A histidine on a loop of Protein ElaA lay at the heart of the site studied here, where a 67-residue helical minibinder met the target. Every effect described below came from structure prediction, as did the structures themselves, and real binding may differ.

Target sequence: MSSSSSHSLSLRWQCLRFEQLSTTQLYALLRLRSDVFVVEQQCAYPELDGKDVLPGVLHLLGSTDDAALAAYLRVLPPGVSYSEPSIGRVVIAAAQRGHGFAHALLREGLRVMQQHWPASAVQLGAQSHLQAFYAAHGFTPSSAVYLEDGIPHIDMLRRADAATQEPA

Starting binder: QTEREELLEKLQLASRIFYNVASEYLDSEDTEEIRKAFQKLLEEYPDDEELQEILEQYLQMYLKQFQ

Structure prediction before any mutation:
């Protein structure tokens, strides 16, 4: 299904530094993160971790045709959480699930990261139940399982050569 | 200490088991199909209640985030 031929199946992407976010965009992405990671997942922790404002951090927003925020992830430059650049806060608004937007979000995030760090691997800390999702995008485990805020996680790495492999 | 190490080993096992089932349904929008596959999976571990609880938690979190 083409994203351009269906209003409910396409998102508009914006990739913004903290200072480029409008106050409305900032509120929307923080509300989305809080609603899912704190409220829905029933996990009390400091979800605002001080990283959103750091230089070089990118906020990727996916919006519907009527401007509702449907999808979000955060990109951290090398050295902030890992030596590699990394992805975190991958989230789809509850009302927007079931349309393949998580796959589209991760693809767009990886495209953005390729533009900024074309020769680099990409790192993330995945919630353990999502390993298969990230594996479909070329990530493989790079740590043992650990607990973060009571939720099982595993670090996963997408090697730089996975981005340059040519189709047969 | 040791109890934490045993928990982490159990979580590691659960993650690998859940991965194998979930990988077959990444593009599926049919949550009942996924639930049935998961119930069949639990039958392979009838004497390990802790593992079953962990796998059930993984399923619930998975369905909330991507279904």
């Amino acid at each position: 299904m083409s994203s351009s031929s269906s209003h409910s199946l396409s998102l508009r992407w914006q990739c913004l530094r903290f200072e480029q976010l409008s106050t409305t965009q900032l509120y929307a992405l923080l509300r989305l993160r809080s609603d899912v990671f704190v409220v829905e997942q029933q996990c009390a922790y400091p979800e605002l971790d001080g990283k959103d404002v750091l230089p070089g951090v990118l906020h990727l927003l996916g919006s519907t045709d009527d401007a509702a925020l449907a999808a979000y992830l955060r990109v951290l430059p090398p050295g902030v959480s890992y030596s590699e650049p990394s992805i975190g806060r991958v989230v789809i608004a509850a009302a927007q699930r079931g349309h393949g937007f998580a796959h589209a979000l991760l693809r767009e995030g990886l495209r953005v990261m390729q533009q900024h760090w074309p020769a680099s691997a990409v790192q993330l800390g995945a919630q353990s139940h999502l390993q298969a999702f990230y594996a479909a995008h070329g990530f493989t485990p790079s740590s043992a399982v650990y607990l973060e805020d009571g939720i099982p996680h595993i670090d996963m790495l997408r090697r730089a050569d996975a981005a340059t492999q040519e189709p047969a | 200490q040791t109890e934490r190490e045993e928990l982490l080993e159990k979580l590691q096992l659960a993650s690998r088991i859940f991965y194998n089932v979930a990988s077959e349904y990444l593009d599926s929008e049919d949550t009942e199909e996924i639930r049935k596959a998961f119930q069949k999976l639990l039958e392979e571990y009838p004497d390990d209640e802790e593992l079953q609880e962990i796998l059930e938690q993984y399923l619930q979190m998975y369905l909330k985030q991507f279904q």

That histidine, the target's His129, was surrounded by the binder's Phe18, Tyr58, Met61 and Gln65. On one side, the binder's first helix crossed target Val145, Leu147 and Pro152. On the other, binder Phe66 rested against target Ala102, Leu130 and Phe133. Each variant was made from the running best, initially this starting binder, and compared with it.

Y19F/F66V was expected to leave affinity essentially unchanged and was not kept. Binder Phe19 covered target Gln131, Ala132 and Ala135 just as tyrosine had, suggesting that the hydroxyl added little. The smaller Val66 only grazed target Leu130 and Phe133, a loss that did not show in the outcome.

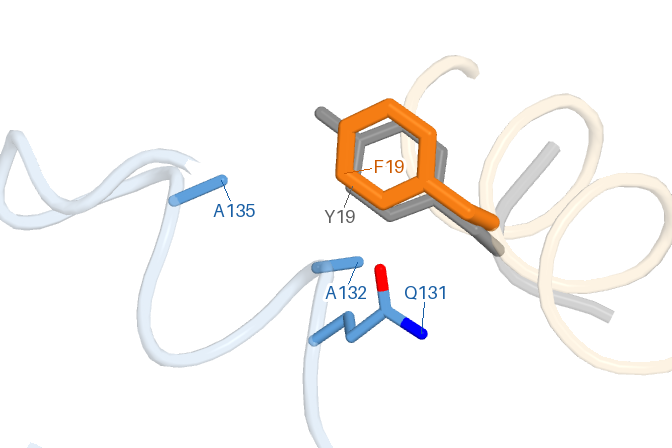
Y19F beside target Gln131, Ala132 and Ala135, with the old side chain in gray, the new one in orange and target residues in blue. The close-ups each come from a single predicted structure, whose polar contacts are dashed; some don't hold up in repeat predictions, and the text doesn't count them.

For L11M/F66A, the prediction was reduced affinity. Binder Leu11 had packed against target Leu147 and Pro152, and alanine removed the ring at position 66. Either mutation could have weakened a hydrophobic anchor, but the variant could not be placed reliably enough to tell.

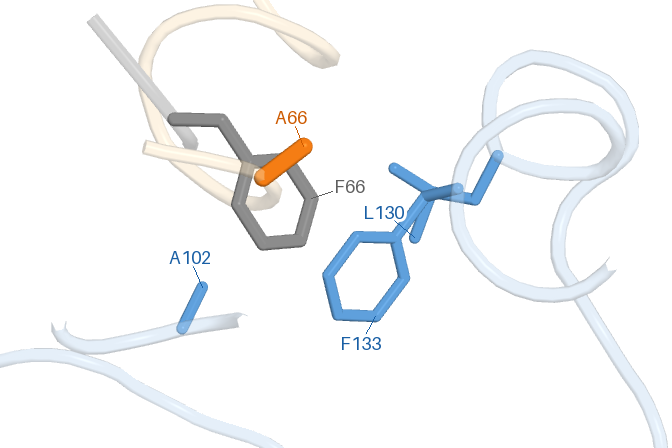
F66A with target Ala102, Leu130 and Phe133.

Q12I/S23E/Q65E was expected to reduce affinity sharply. Binder Gln12 had hydrogen-bonded to the backbone of target Val145, which an isoleucine side chain cannot do, and Gln65 had bonded to target His129. The glutamates also added negative charge, at 65 and near target Ala132. With the binding mode uncertain, these remained possible causes only.

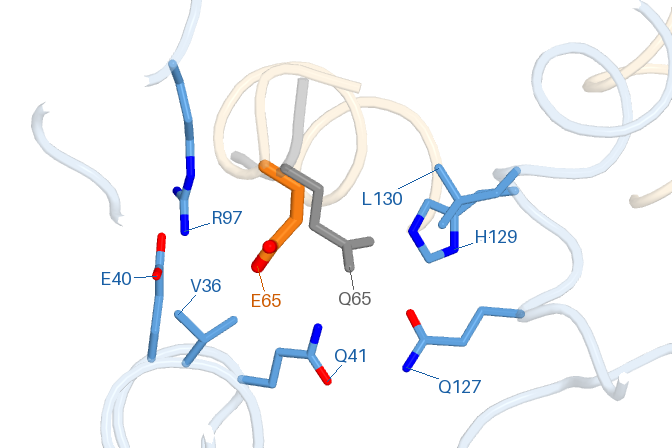
Q65E, laid onto the earlier design's pose, near target Glu40, Gln41, Arg97 and His129.

Lower affinity was also expected of L8V/D27H/Y58S, which yielded no trustworthy pose. Binder Leu8 and Asp27 had been marginal to the interface, whereas Tyr58 had lain against target Ser128, His129 and Pro152. Shrinking that ring to serine was the likeliest cost.

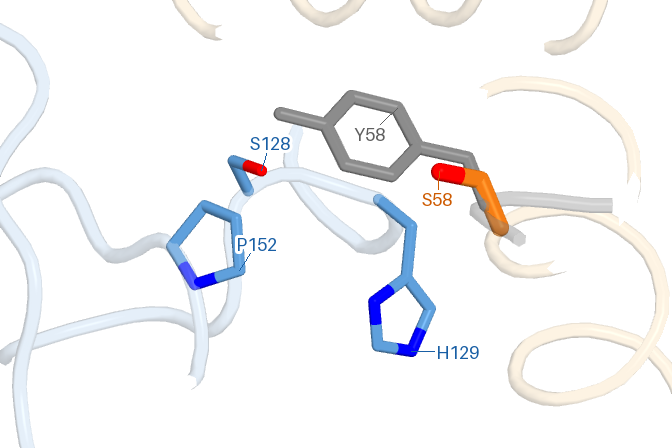
Y58S with target Ser128, His129 and Pro152.

R4H/Y58F/Q67F was expected to enhance affinity greatly and became the running best. In the binder, Phe58 kept tyrosine's partners, position 4 stayed clear of the target, and Phe67 brushed target Arg97 and Gly98, giving up a backbone bond to the latter. Binder Tyr62 now packed against target His129 and Leu130, while Gln65 traded its bond to His129 for a backbone bond to Arg97. Better packing around the histidine may have helped, though no single mutation could be credited.

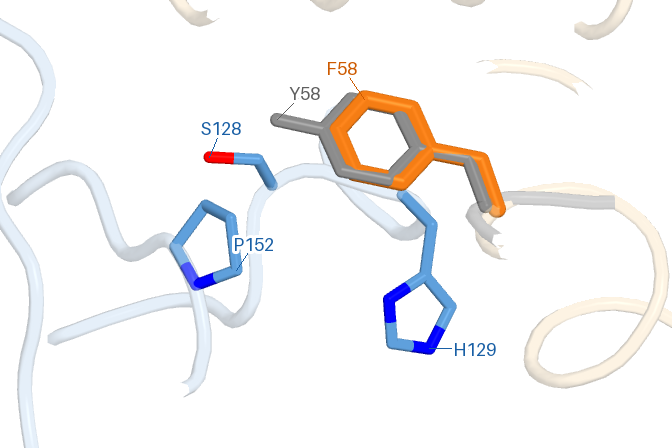
Y58F against target Ser128, His129 and Pro152.

A steep drop in expected affinity followed L11R/F58Y, and the complex could not be modelled with confidence. Besides restoring the hydroxyl at binder position 58, this variant put a charge where leucine had met target Leu147 and Pro152. Such nonpolar partners offer arginine little compensation for shedding water.

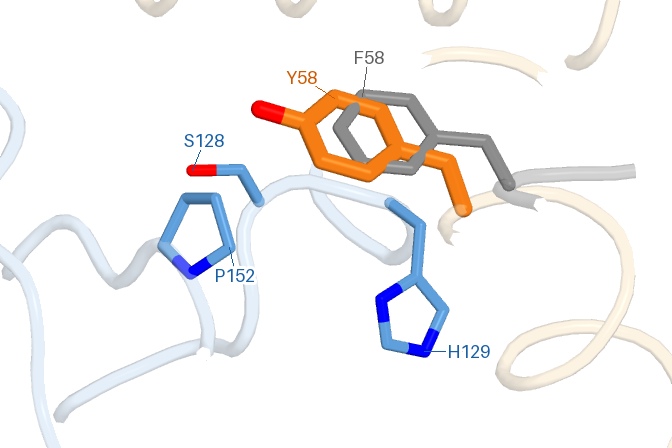
F58Y with target Ser128, His129 and Pro152.

Y19N/M61V/F67M was expected to reduce affinity. Binder Asn19 hydrogen-bonded to the backbone of target Ser128, Gln131 and Ala132 but no longer reached Ala135. Val61 still touched target His129, and Met67 regained the backbone bond to Gly98. Meanwhile, binder Leu11 lost target Leu147, Gln12 its bond to Val145, and Tyr62 its packing on His129. The new hydrogen bonds apparently did not repay these losses.

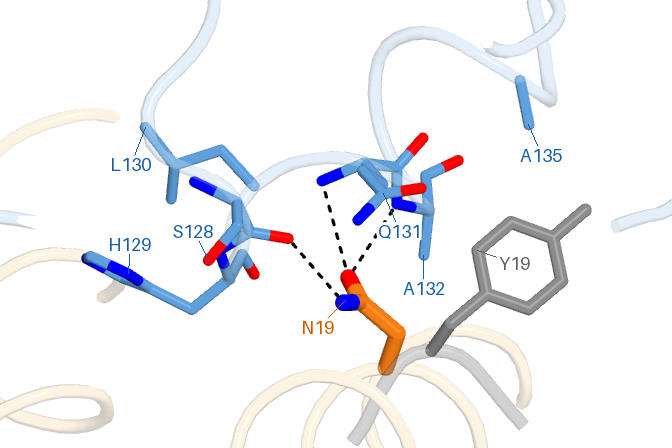
Y19N among target Ser128, Gln131, Ala132 and Ala135.

With L42V/Y62F, affinity was expected to rise, and both mutations were carried forward. Binder Phe62 stayed on target His129 but let go of Leu130, position 42 had no lasting contact with the target, and binder Asp27 gained a hydrogen bond to target His103. That bond may have contributed, but contacts at the mutated positions did not explain the gain.

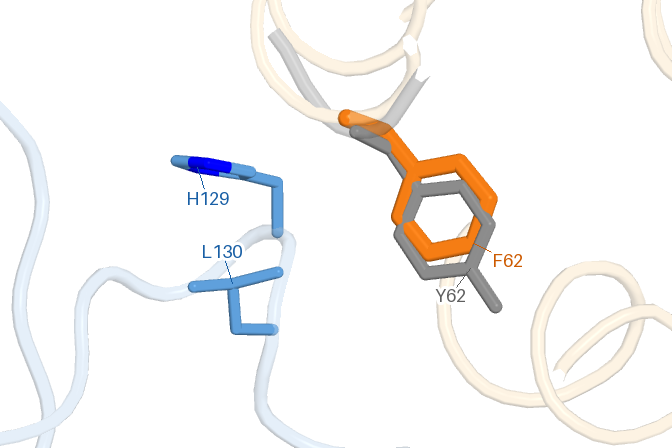
Y62F beside target His129 and Leu130.

S15T/L26V/K64N, expected to enhance affinity further, took over as the running best. Binder Thr15 exchanged serine's hydrogen bond to target Ser128 for packing against Ser128 and Val145, plausibly helped by its extra methyl group. Val26 lost target Phe133 but kept Ala132 and a backbone bond to His103. Asn64 preserved the backbone bond to target Arg97 while removing a positive charge near it, and binder Gln65 bonded to His129 again. The individual contributions could not be separated.

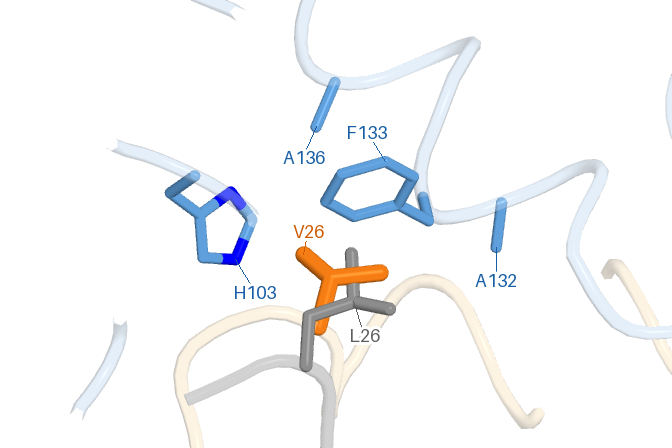
L26V near target His103, Ala132 and Phe133.

No appreciable change in affinity was expected from F58Y/F62L/F67L, so the running best stood. Binder Tyr58 packed as phenylalanine had, Leu62 only skimmed target His129, and Leu67 made the backbone bond to Gly98. Binder Gln65 swapped target Gln41 and His129 for the backbone of Glu40. Since tyrosine was tolerated at 58 here, arginine became the stronger suspect in L11R/F58Y.

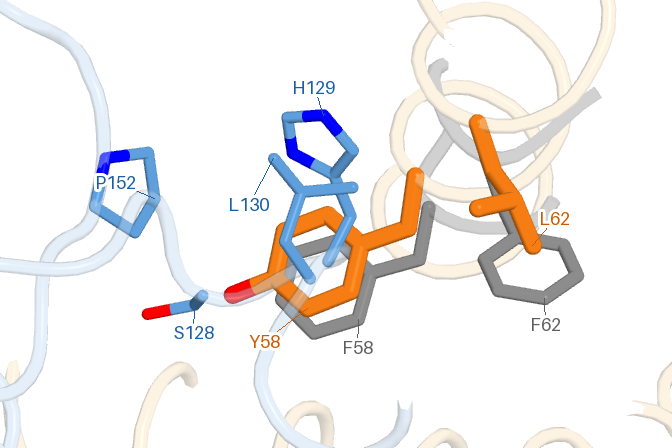
F58Y/F62L with target Ser128, His129, Leu130 and Pro152.

L11A/Q12M/F67A was expected to reduce affinity severely. Binder Ala11 touched target Pro152 but fell short of Leu147, and Met12 lay against Val145 without glutamine's hydrogen bond. Ala67 bonded to the backbone of target Gly98, but binder Gln65 lost its bonds to Gln41 and Arg97. Binder Leu7 and Leu8 picked up contacts on the target's strand and adjoining loop, seemingly a poor substitute for the original fit.

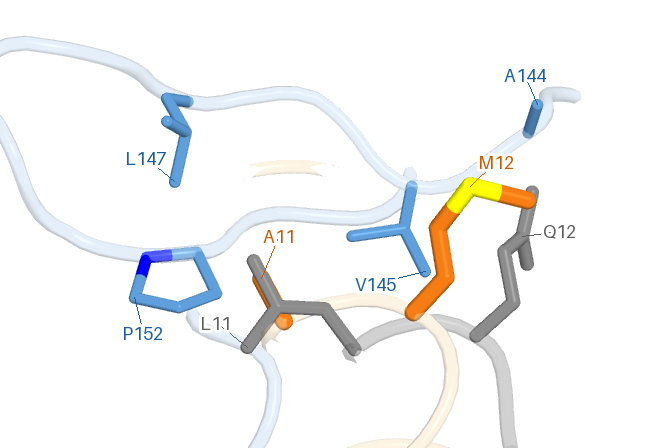
L11A/Q12M facing target Val145, Leu147 and Pro152.

The expectation for T15Q/Y19F/Q65M was weaker binding. Binder Gln15 added hydrogen bonds to target Ser128 and Gln131, and Phe19 kept tyrosine's contacts. Met65 packed against target Val90, Ala102 and Leu130, abandoning the bonds to Gln41, His129 and Arg97. This suggested that a polar amide suited position 65 better, although the bulkier residue at 15 may have shared the blame.

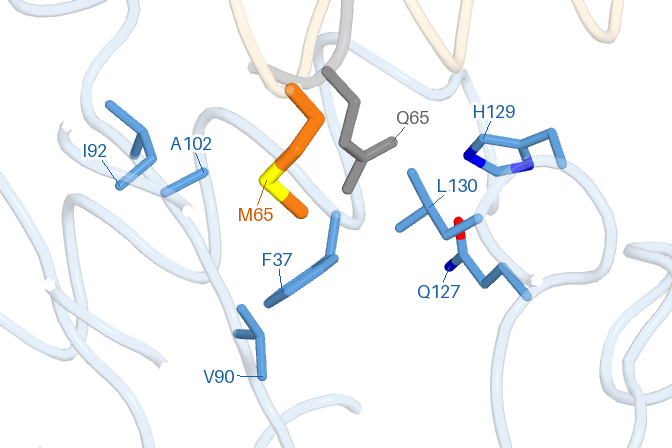
Q65M among target Val90, Ala102, His129 and Leu130.

Y19F/E29R left expected affinity about where it was and was set aside. Binder Phe19 again matched tyrosine. Arg29 packed against target Gly98 and His99 and bonded to the His99 backbone, where glutamate had scarcely reached Gly98. Contacts at this rim probably gained little over exposure to water.

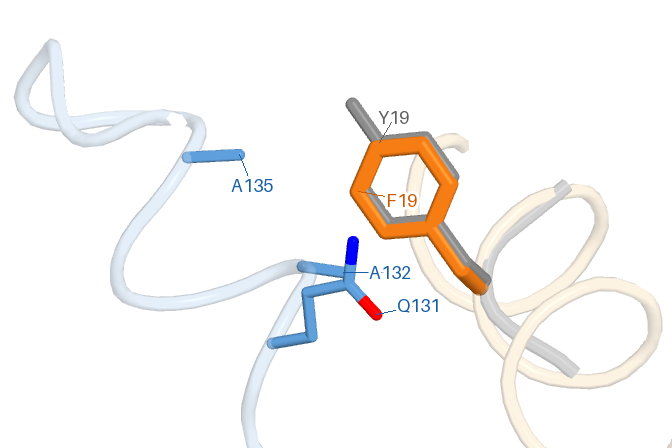
Y19F against target Gln131, Ala132 and Ala135.

E29S/F62N/F67M was expected to lower affinity. Binder Ser29 and Met67 remained as peripheral as their predecessors. Asn62 still touched target His129 and added a bond to its backbone. As leucine had been tolerated at 62, the likely cost was the loss of nonpolar character there.

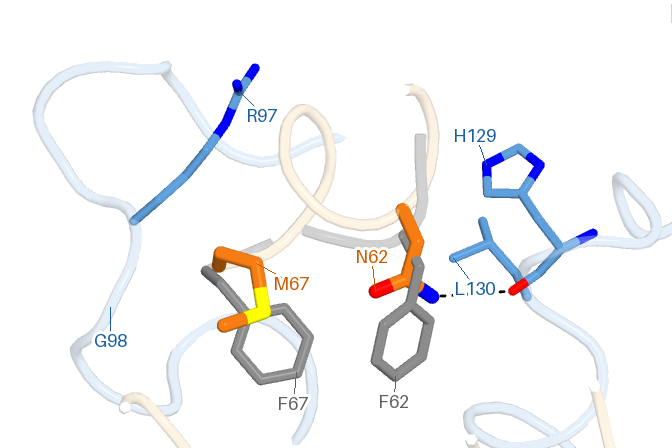
F62N/F67M near target Arg97, Gly98, His129 and Leu130.

For L11V/F18Y/N64V, a large reduction in affinity was expected. Binder Tyr18 gained a bond to the backbone of target His129, and Val64 added packing against Glu40. However, Val11 touched target Val145 and Pro152 while missing Leu147, and binder Gln12 lost its bond to Val145. The resemblance to the Ala11 variant pointed to a side chain too short for this position.

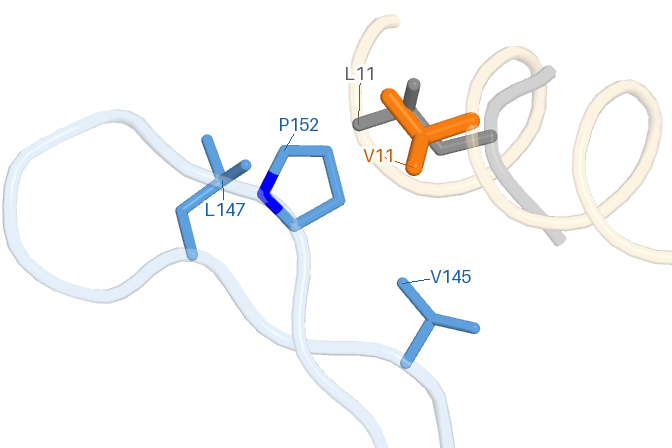
L11V with target Val145, Leu147 and Pro152.

E49P/F66V was expected to reduce affinity as well. Binder Phe66 had by now settled among target Val90, Ile92, Ala102, Leu130 and Phe133, with a backbone bond to Gly98, whereas valine made only glancing contact. Valine had been tolerated in the starting binder, so the ring may have mattered more in this fuller fit. Alternatively, Pro49, though away from the target, may have disturbed the binder's third helix.

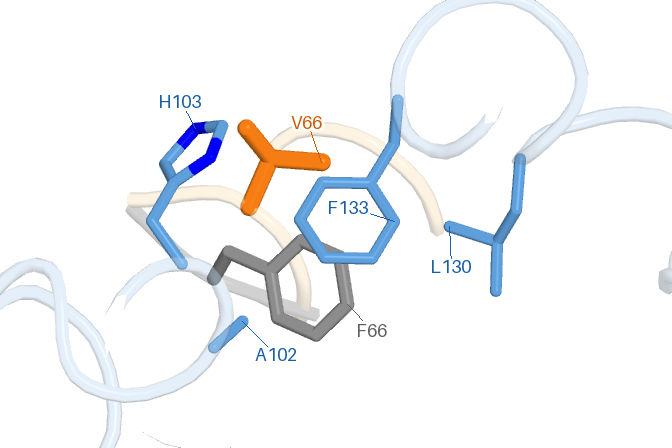
F66V, with the old binder laid onto the new pose, near target Ala102, Leu130 and Phe133.

L11Y/Y19F/E50Q came out level with the running best in expected affinity and did not replace it. Binder Tyr11 spanned target Leu147 and Pro152 as leucine had, supporting the idea that reach mattered there. Phe19 kept its usual partners, and position 50 stayed out of the interface.

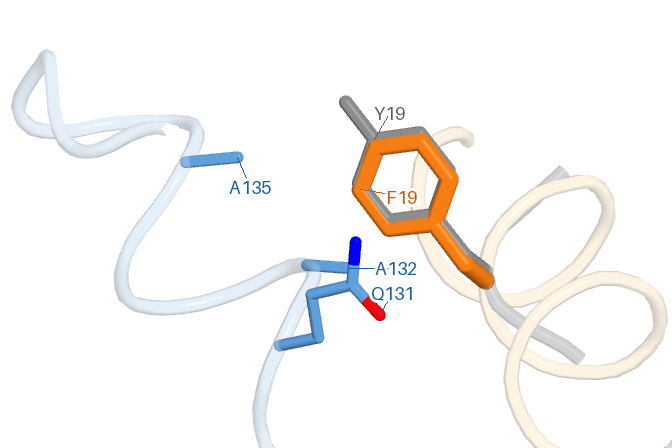
Y19F with target Gln131, Ala132 and Ala135.

Reduced affinity was expected from L7I/L8I/A22V. Binder Ile7 lost leucine's faint contact with target Leu147, Ile8 kept Leu147 but lost Tyr146, and Val22 hardly reached Ala132, much like alanine. All the new residues branch close to the backbone, which may have both limited their reach and made the helix less stable.

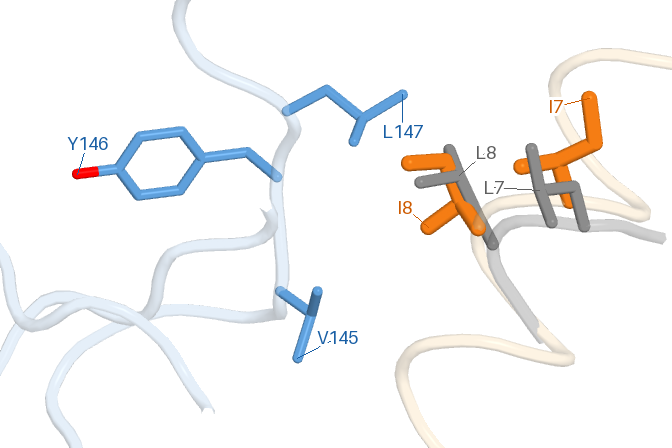
L7I/L8I beside target Val145, Tyr146 and Leu147.

The best design overall was therefore the one that emerged from S15T/L26V/K64N. It carried R4H/S15T/L26V/L42V/Y58F/Y62F/K64N/Q67F, had a confidently modelled interface, and was expected to bind far more tightly than the starting binder.

Final binder: QTEHEELLEKLQLATRIFYNVASEYVDSEDTEEIRKAFQKLVEEYPDDEELQEILEQFLQMFLNQFF

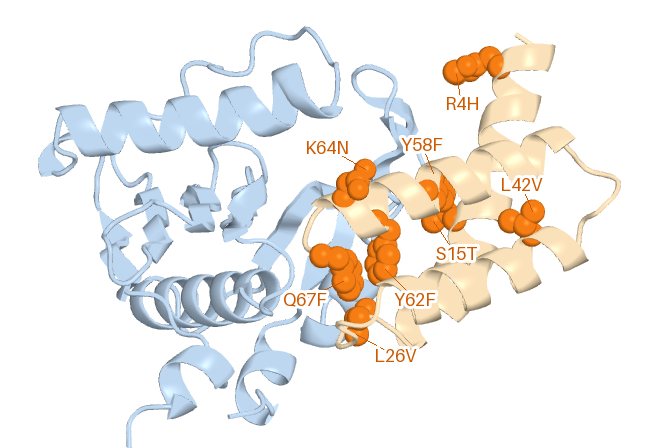
The final complex, with the target in pale blue, the binder in pale orange and side chains that differ from the start as orange spheres.

For this target, the predictions favored a hydrophobic collar around His129, supplied by binder Phe18, Phe58, Met61 and Phe62, with Tyr58 and Leu62 tolerated. They favored leucine or tyrosine at binder position 11 to span target Leu147 and Pro152, supported by Leu8 and Thr15. Either tyrosine or phenylalanine suited position 19, over the target helix bearing Ala132, and phenylalanine best filled the hydrophobic patch beside position 66. The polar contacts worth keeping were those of binder Gln12 with the target's Val145 backbone and of binder Gln65 with target Gln41 and His129, while Val26 and Asp27 held target His103.

The predictions disfavored variants with short or charged residues at binder position 11, small polar residues in place of the rings at 19, 58 or 62, or replacements for either of those glutamines. Extra hydrogen bonds did not rescue variants that gave up this packing. Because mutations always came in groups, these preferences were inferences, firmest where several variants agreed.